User: The target is the DUF4198 domain-containing protein from Aliarcobacter butzleri.

Target sequence: MGSYNKFAKAILDVGETKDENYSKVLGDTLEIIPMENPNKLVGNGQYLTVKILFKNEPLASSKVYGSYAGFSNNGDYAFVTTTNKDGLAKIKLSHSGYWILKTDYSEAASKELEDKVNEIFYVATLTFQAQ

Starting binder: DDDELEKIYKAFKPLLGDDDSIKKSLSIDKDGNQYIVNLRFIFPDKELAEVITHIVEGIAQKVLQ

This is the structural model for those sequences.
């Protein structure tokens, strides 16, 4: 038994922008924070750095899955990487176009449910368009 | 601009559906020409959560073109 918490974030730039809103922490329980504007990076192998936050704290050793439009029709991800001790992961943008990053996490339910152990599942995604 | 915000809102709003038993929200944070769209859901079913993920990606592609 569990609950499935989903947090889907999309960064949309309409025309030219110098705004840095992309890195705003929205306060979701699990959150992907791009450390630079992902819509300005080029899909020729440039890297996007993201930070993963769980309950507003960096989440180390967490897997980040990445995929781009046209890679697969069945939901497969193109690669996986892992956050370091500061909650940072580097994503190699191997293709231009639309990208999705995914990370997930789970924890045991609170001890007030003492007769059984339930898990709480969290999934966060980030969608953007590499040049 | 307010026209772009309305277009984005109308594109993402239907993902919320009308099932009041699912805790959900949509927020859009605008700064100049940059919009941060955020959808939050609590589902009882993993498969439903997976479906919403794919739909959000498709809508973002359509809006960003």
């Amino acid at each position: 038994m569990g609950s499935y918490n989903k947090f889907a974030k999309a960064i949309l730039d309409v025309g030219e922008t110098k705004d840095e809103n992309y890195s705003k922490v929205l306060g979701d329980t699990l959150e992907i924070i791009p450390m630079e504007n992902p819509n300005k990076l080029v899909g020729n192998g440039q890297y996007l750095t993201v930070k993963i936050l769980f309950k507003n704290e960096p989440l180390a050793s967490s897997k980040v899955y990445g995929s781009y439009a046209g890679f697969s029709n069945n939901g497969d991800y193109a690669f996986v990487t892992t956050t370091n001790k500061d909650g940072l992961a580097k994503i190699k943008l191997s293709h231009s176009g639309y990208w999705i990053l995914k990370t997930d996490y789970s924890e045991a339910a609170s001890k007030e449910l003492e007769d059984k152990v339930n898990e709480i599942f969290y999934v966060a995604t980030l969608t953007f368009q590499a040049q | 601009d307010d026209d772009e915000l309305e277009k984005i809102y109308k594109a993402f709003k239907p993902l919320l559906g009308d099932d009041d038993s699912i805790k959900k929200s949509l927020s859009i944070d605008k700064d100049g020409n940059q919009y941060i769209v955020n959808l939050r859901f609590i589902f009882p079913d993993k498969e439903l959560a997976e479906v919403i993920t794919h739909i959000v990606e498709g809508i973002a592609q359509k809006v960003l073109q």

The structures and changes in binding discussed here are all predictions, not measurements.

The first mutant has D31K and E57L. Binder D31 touches target N21 near the like-charged target D19, and binder E57 rests on target I100. How does its binding compare with the parent sequence?

Expert: It is predicted to bind comparably, so neither edit is kept. K31 still touches target N21, and L57 meets target Y98 as well as I100. Removing a likely repulsion and adding a hydrophobic contact bring no evident gain here.

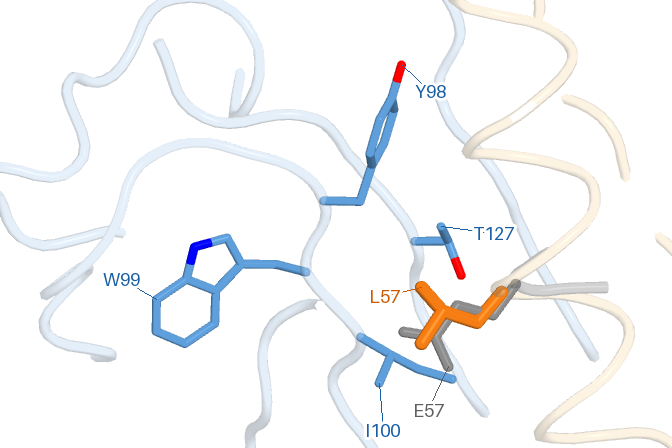
E57L, with the old side chain gray, the new one orange, and target Y98, W99, I100 and T127 blue. Only one of the repeated predictions is pictured each time, with dashes for its possible hydrogen bonds; the discussion ignores those that don't recur across predictions.

User: Next come N33D, F41K and L64F. Binder N33 hydrogen-bonds to target V14, E16 and D19, F41 pairs backbones with target K6 and lies against it, and L64 touches target L12 and Y98. Does this mutant bind less well?

Expert: Yes, far less well by prediction, and it is dropped. It cannot be placed reliably on the target, so there are no contacts to show which edit matters.

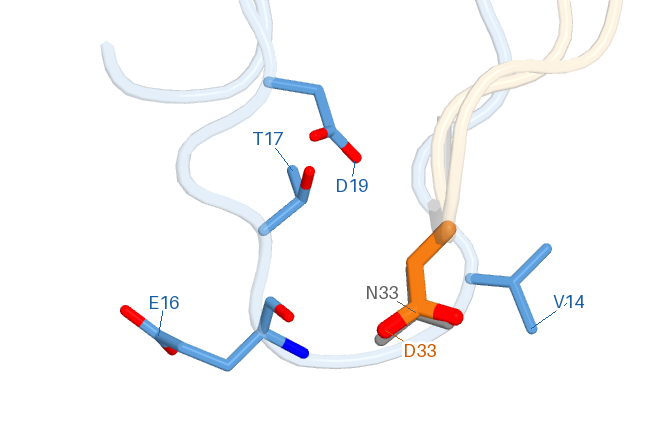
N33D beside target V14, E16, T17 and D19.

User: Take E4H, F12V and Q34T. Binder E4 touches target V14, and F12 grazes target L12. Binder Q34 nestles among target I11, D19, N21 and Y22, hydrogen-bonding to target D13 and the N21 and Y22 backbone. Is binding increased, decreased or unchanged?

Expert: Predicted binding is greatly decreased, so the parent sequence stays. H4 still meets target V14, but V12 has no stable contact. T34 hydrogen-bonds to target D13, T17 and D19 while losing I11 and Y22. The shorter side chains may leave gaps.

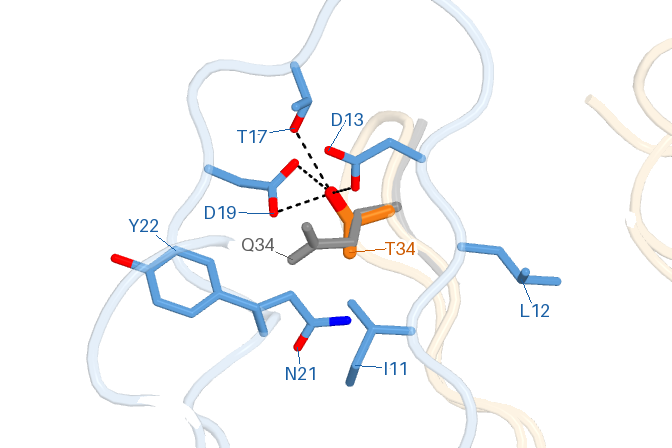
Q34T among target I11, D13, T17, D19, N21 and Y22.

User: With N33Y and R40K, is binding tightened or loosened? Binder N33 bonds to the target loop around V14, and R40 touches target F7 and forms a salt bridge with target D28.

Expert: Seemingly neither, in the prediction, and neither edit is kept. Y33 loses the bond to target E16 but retains its own backbone bonds. K40 preserves the charge and the salt bridge, which probably limits the effect.

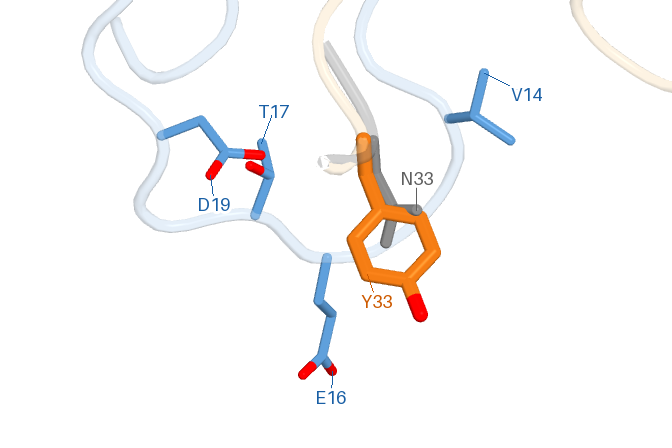
N33Y beside target V14, E16, T17 and D19.

User: In the binder's second helix, E50 has no stable contact and T53 hydrogen-bonds to target K6. Is the mutant with E50D and T53D a better binder?

Expert: Yes, it is predicted to be better and becomes the parent sequence. D50 forms a salt bridge with target K102, while D53 bridges target K6 and K102 and touches I100. Carboxylates appear to suit these two positive lysines, though the credit cannot be divided between the edits.

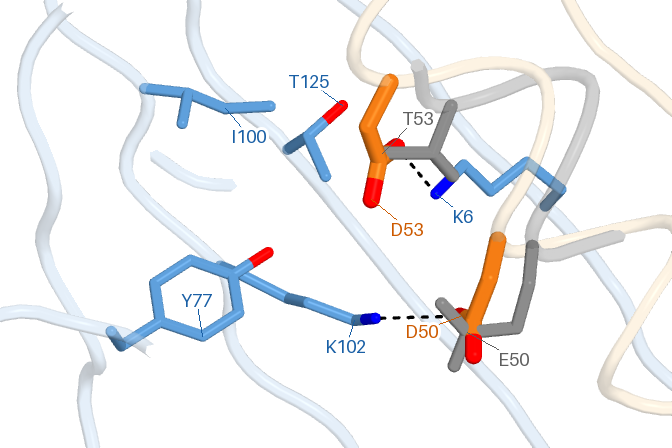
T53D and E50D with target K6, Y77, I100 and K102.

User: Now D31K, D45S and E57L. Binder D31 sits by target D19 and N21, D45 grazes target Y4, and E57 now rests on target Y98. How does binding compare?

Expert: It is predicted to bind better, and all three edits are carried forward. L57 fits against target A69, Y98, W99 and I100, a hydrophobic patch that plausibly prefers leucine to glutamate. K31 removes the like charge near target D19, and S45 still only grazes target Y4. D31K with E57L makes no difference in the starting binder, so the gain may depend on S45 or the new aspartates.

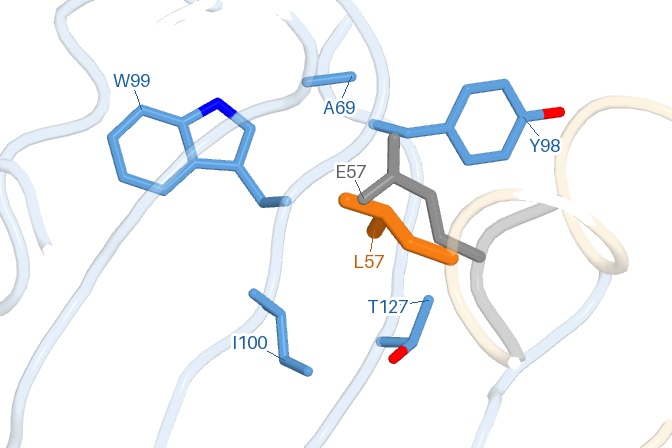
E57L with target A69, Y98, W99 and I100.

User: Does the mutant with N33F, L57Y and L64V bind less well? Binder N33 bonds to target V14, E16 and T17, L57 occupies that hydrophobic patch, and L64 touches target L12.

Expert: Yes, its modelled binding is weaker, so it is dropped. Y57 keeps the patch and adds bonds to the target backbone at A69 and Y98, and V64 still reaches target L12. F33 loses the bonds to target E16 and T17. That loss or tyrosine's bulk may contribute, although an aromatic residue at 33 is tolerated in the N33Y mutant.

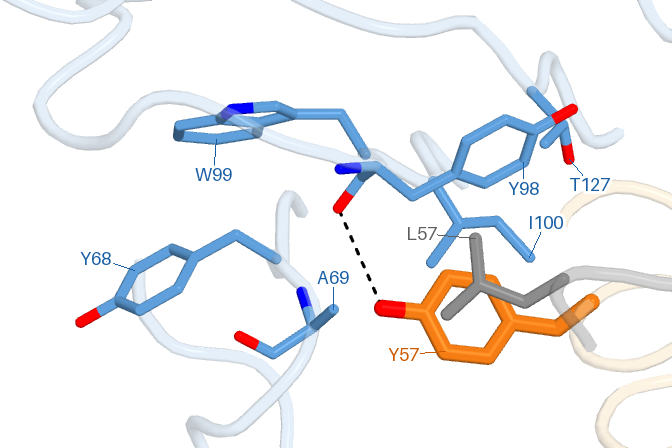
L57Y with target A69, Y98, W99 and I100.

User: Binder E4 touches target V14, and the backbone of binder A49 bonds to target K6. Classify binding after E4Q and A49S as increased, decreased or unchanged.

Expert: Essentially unchanged, as computed, so the parent sequence stays. Both positions keep their contacts, which probably explains the similar result, although binder F12 slips off target L12.

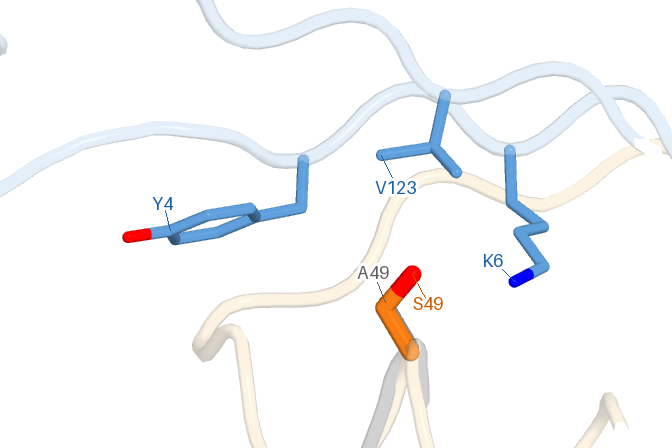
A49S near target Y4, K6 and V123.

User: Do Q34L, F41Y and Q61K tighten or loosen binding? Binder Q34 bonds to target D13, N21 and Y22, F41 lies against target K6, and Q61 touches target Y98.

Expert: Neither, by the look of the prediction, and none is kept. L34 loses the hydrogen bonds but fills the same site, while Y41 and K61 preserve the old contacts. Filling the space at 34 may matter more than bonding there, though new contacts elsewhere could compensate.

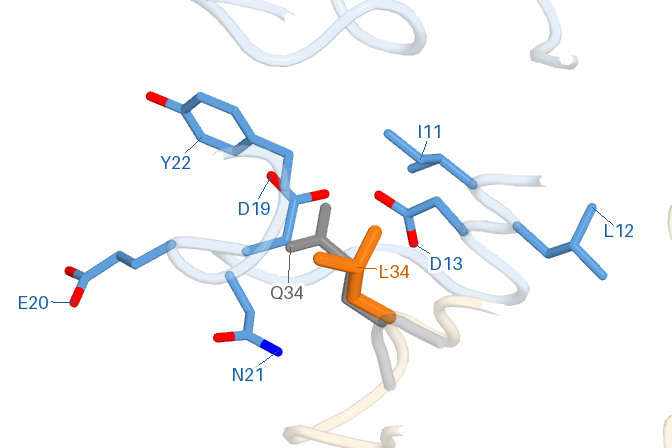
Q34L among target I11, D13, D19, N21 and Y22.

User: Do the reversions S45D and D53T make a better binder? Binder S45 grazes target Y4, while D53 bridges target K6 and K102, bonds to Y77 and touches I100.

Expert: No, a far poorer one by prediction, and it is dropped. T53 has only a hydrogen bond to target K6, and binder D50 also loses its bridge to target K102. Lost charge pairing is the likely cause, but D45, still grazing target Y4, may contribute.

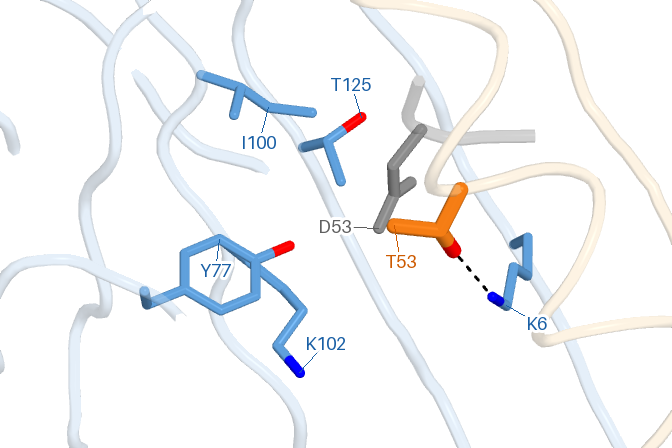
D53T with target K6, Y77, I100 and K102.

User: Consider F12V, N33G and F41L. Binder F12 touches target L12, N33 bonds to target V14, E16 and T17, and F41 lies against target K6. How does this compare with the parent sequence?

Expert: It is expected to bind far worse and is discarded. V12 loses target L12, and G33 and L41 keep only their backbone pairing. All three side chains shrink, so the combined loss of contact probably matters.

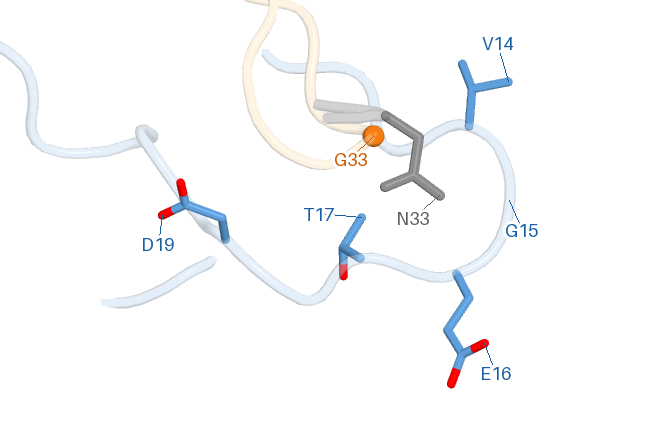
N33G beside target V14, G15, E16 and T17.

User: Does a mutant with D29M and D53S bind less well? Binder D29 bonds to target N21 and forms a salt bridge with target K24, and D53 bridges target K6 and K102.

Expert: Yes, predicted binding is weaker, so the parent sequence stays. M29 rests on target K24 and L26, and S53 only hydrogen-bonds to target K6. Neutral side chains presumably cannot replace the salt bridges, though either edit could be responsible.

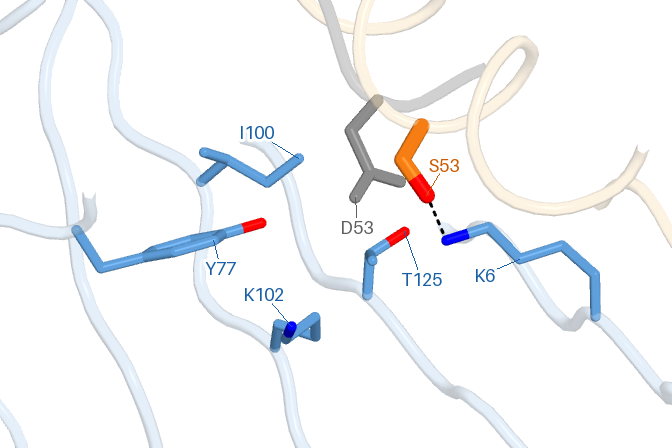
D53S with target K6, Y77, I100 and K102.

User: E4M and A49N change the binder residues that touch target V14 and bond to target K6, respectively. Is binding increased, decreased or unchanged?

Expert: About unchanged in the prediction, and neither is kept. M4 still touches target V14. N49 adds a bond to target K6 and contact with V123, but binder F12 and L64 lose target L12, perhaps offsetting the gain.

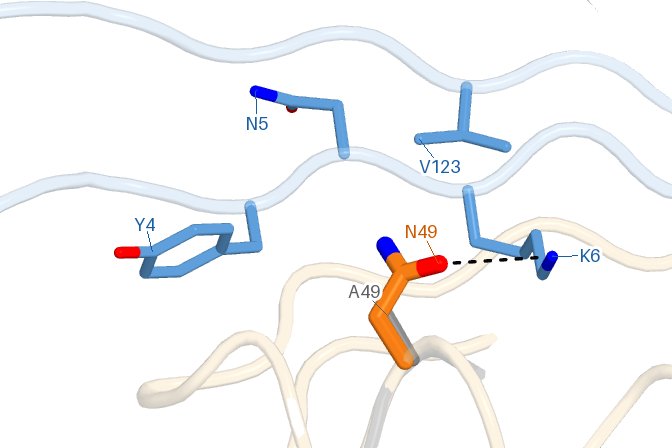
A49N near target Y4, N5, K6 and V123.

User: With I36Q, L39I and F41E, is binding tightened or loosened? Binder I36 touches target K9, N21 and Y22, L39 pairs backbones with target A8, and F41 pairs with and covers target K6.

Expert: Loosened, as modelled, so the mutant is dropped. The backbone pairing survives, and Q36 gains hydrogen bonds to target K9, N21 and K24. E41 no longer covers target K6 and forms no salt bridge with it. Losing the ring, or putting a polar group at 36, may cost more than the new bonds return.

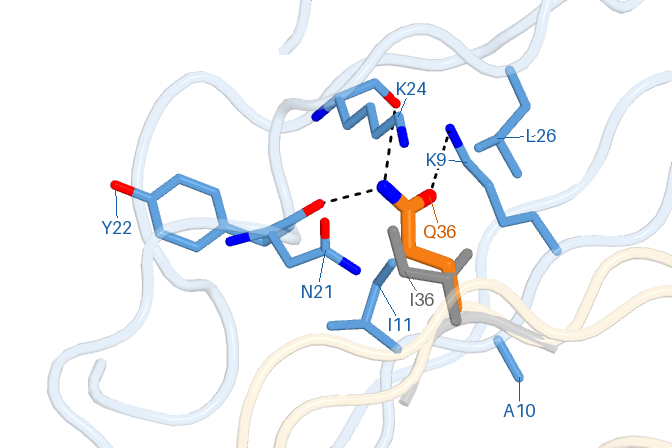
I36Q among target K9, I11, N21, Y22, K24 and L26.

User: Is the mutant with D29P, N33K and Q34G a better binder? Binder D29 bridges target K24, N33 bonds to target V14, E16 and T17, and Q34 fills the site by target I11 and Y22.

Expert: No, it is predicted to be far poorer and is discarded. No dependable bound arrangement emerges, so contacts cannot explain it. Proline and glycine often destabilize strands, which may be happening here.

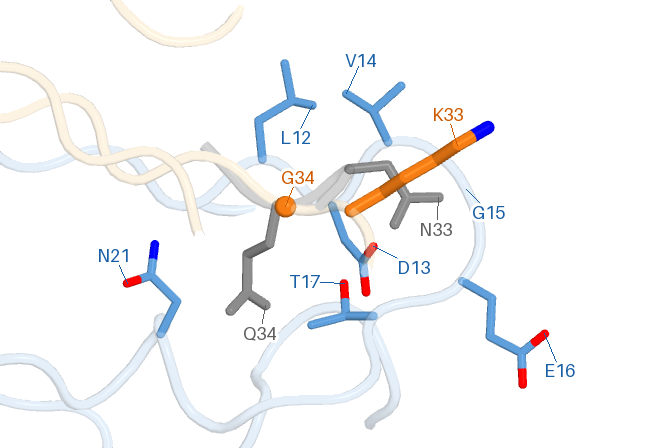
Q34G and N33K with target D13, V14, E16, T17 and N21.

User: Now G32A, F41L and L57F. Binder G32 grazes target D19, F41 covers target K6, and L57 occupies the patch around target Y98. How does binding compare?

Expert: Computed binding is far worse, so the parent sequence stays. A32 touches target K18, and F57 keeps the patch and adds target T127, but L41 stops covering target K6. Every mutant lacking a ring at 41 fares worse, which suggests that the ring matters, although each carries other edits.

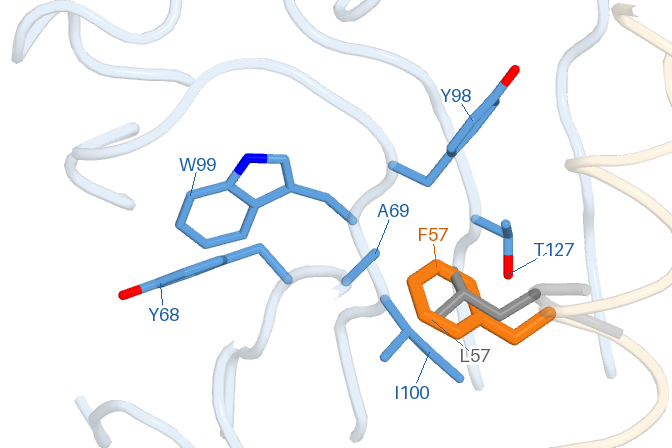
L57F with target A69, Y98, W99, I100 and T127.

User: Does the mutant with L48M, A49S and G58D bind less well? Binder L48 and G58 have no stable target contact, and the A49 backbone bonds to target K6.

Expert: No, it is predicted to bind better, and all three edits are kept. S49 adds a side-chain hydrogen bond to target K6, while M48 and D58 make no lasting contact. A49S brings no gain alongside E4Q, so serine cannot simply take the credit. Replacing glycine may also steady the helix.

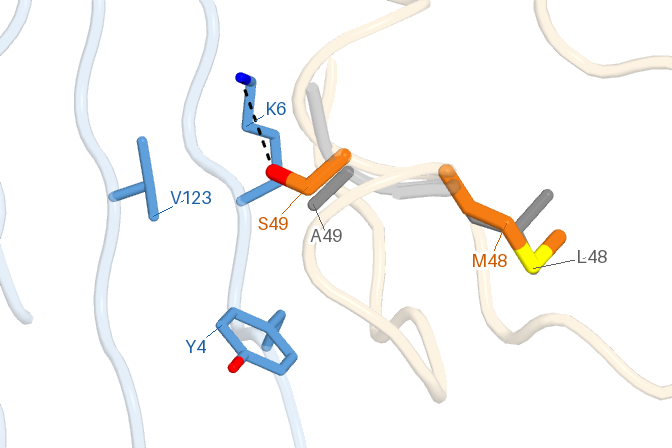
A49S and L48M near target Y4, K6 and V123.

User: Which design is best overall, and what does this target want from a binder?

Expert: That mutant is the best, with far better predicted binding than the start and a confidently modelled interface. It carries D31K, D45S, L48M, A49S, E50D, T53D, E57L and G58D.

Final binder: DDDELEKIYKAFKPLLGDDDSIKKSLSIDKKGNQYIVNLRFIFPSKEMSDVIDHIVLDIAQKVLQ

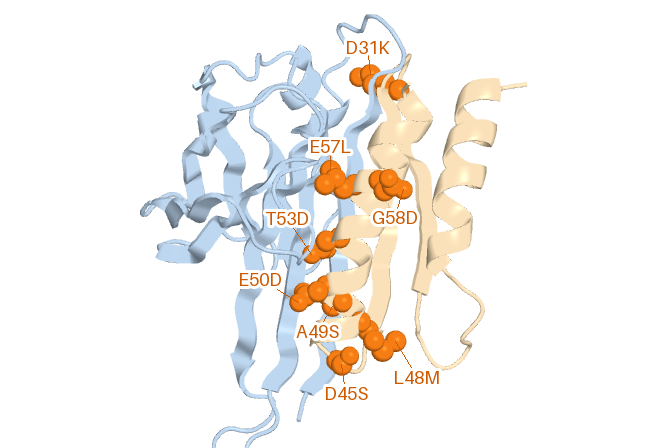
The final complex, with the target pale blue, the binder pale orange and side chains that differ from the start as orange spheres.

The predictions favor a binder whose backbone at 33, 35, 37, 39, 41 and 43 pairs with the target from V14 back to Y4. Along that stretch, they favor glutamine or leucine filling the site at 34, isoleucine at 36, a positive residue at 40 facing target D28, and an aromatic ring at 41 over target K6. In the binder's second helix, they favor aspartates at 50 and 53 for the target's K6 and K102 pair, and leucine at 57 against target A69, Y98, W99 and I100. A small polar residue fits at binder position 49.

Because the edits come in groups, these preferences are inferences. The predictions argue against neutralizing binder D53, removing the ring at 41, shrinking 12 or 34, enlarging 57 to an aromatic residue, and introducing proline or glycine into the strands.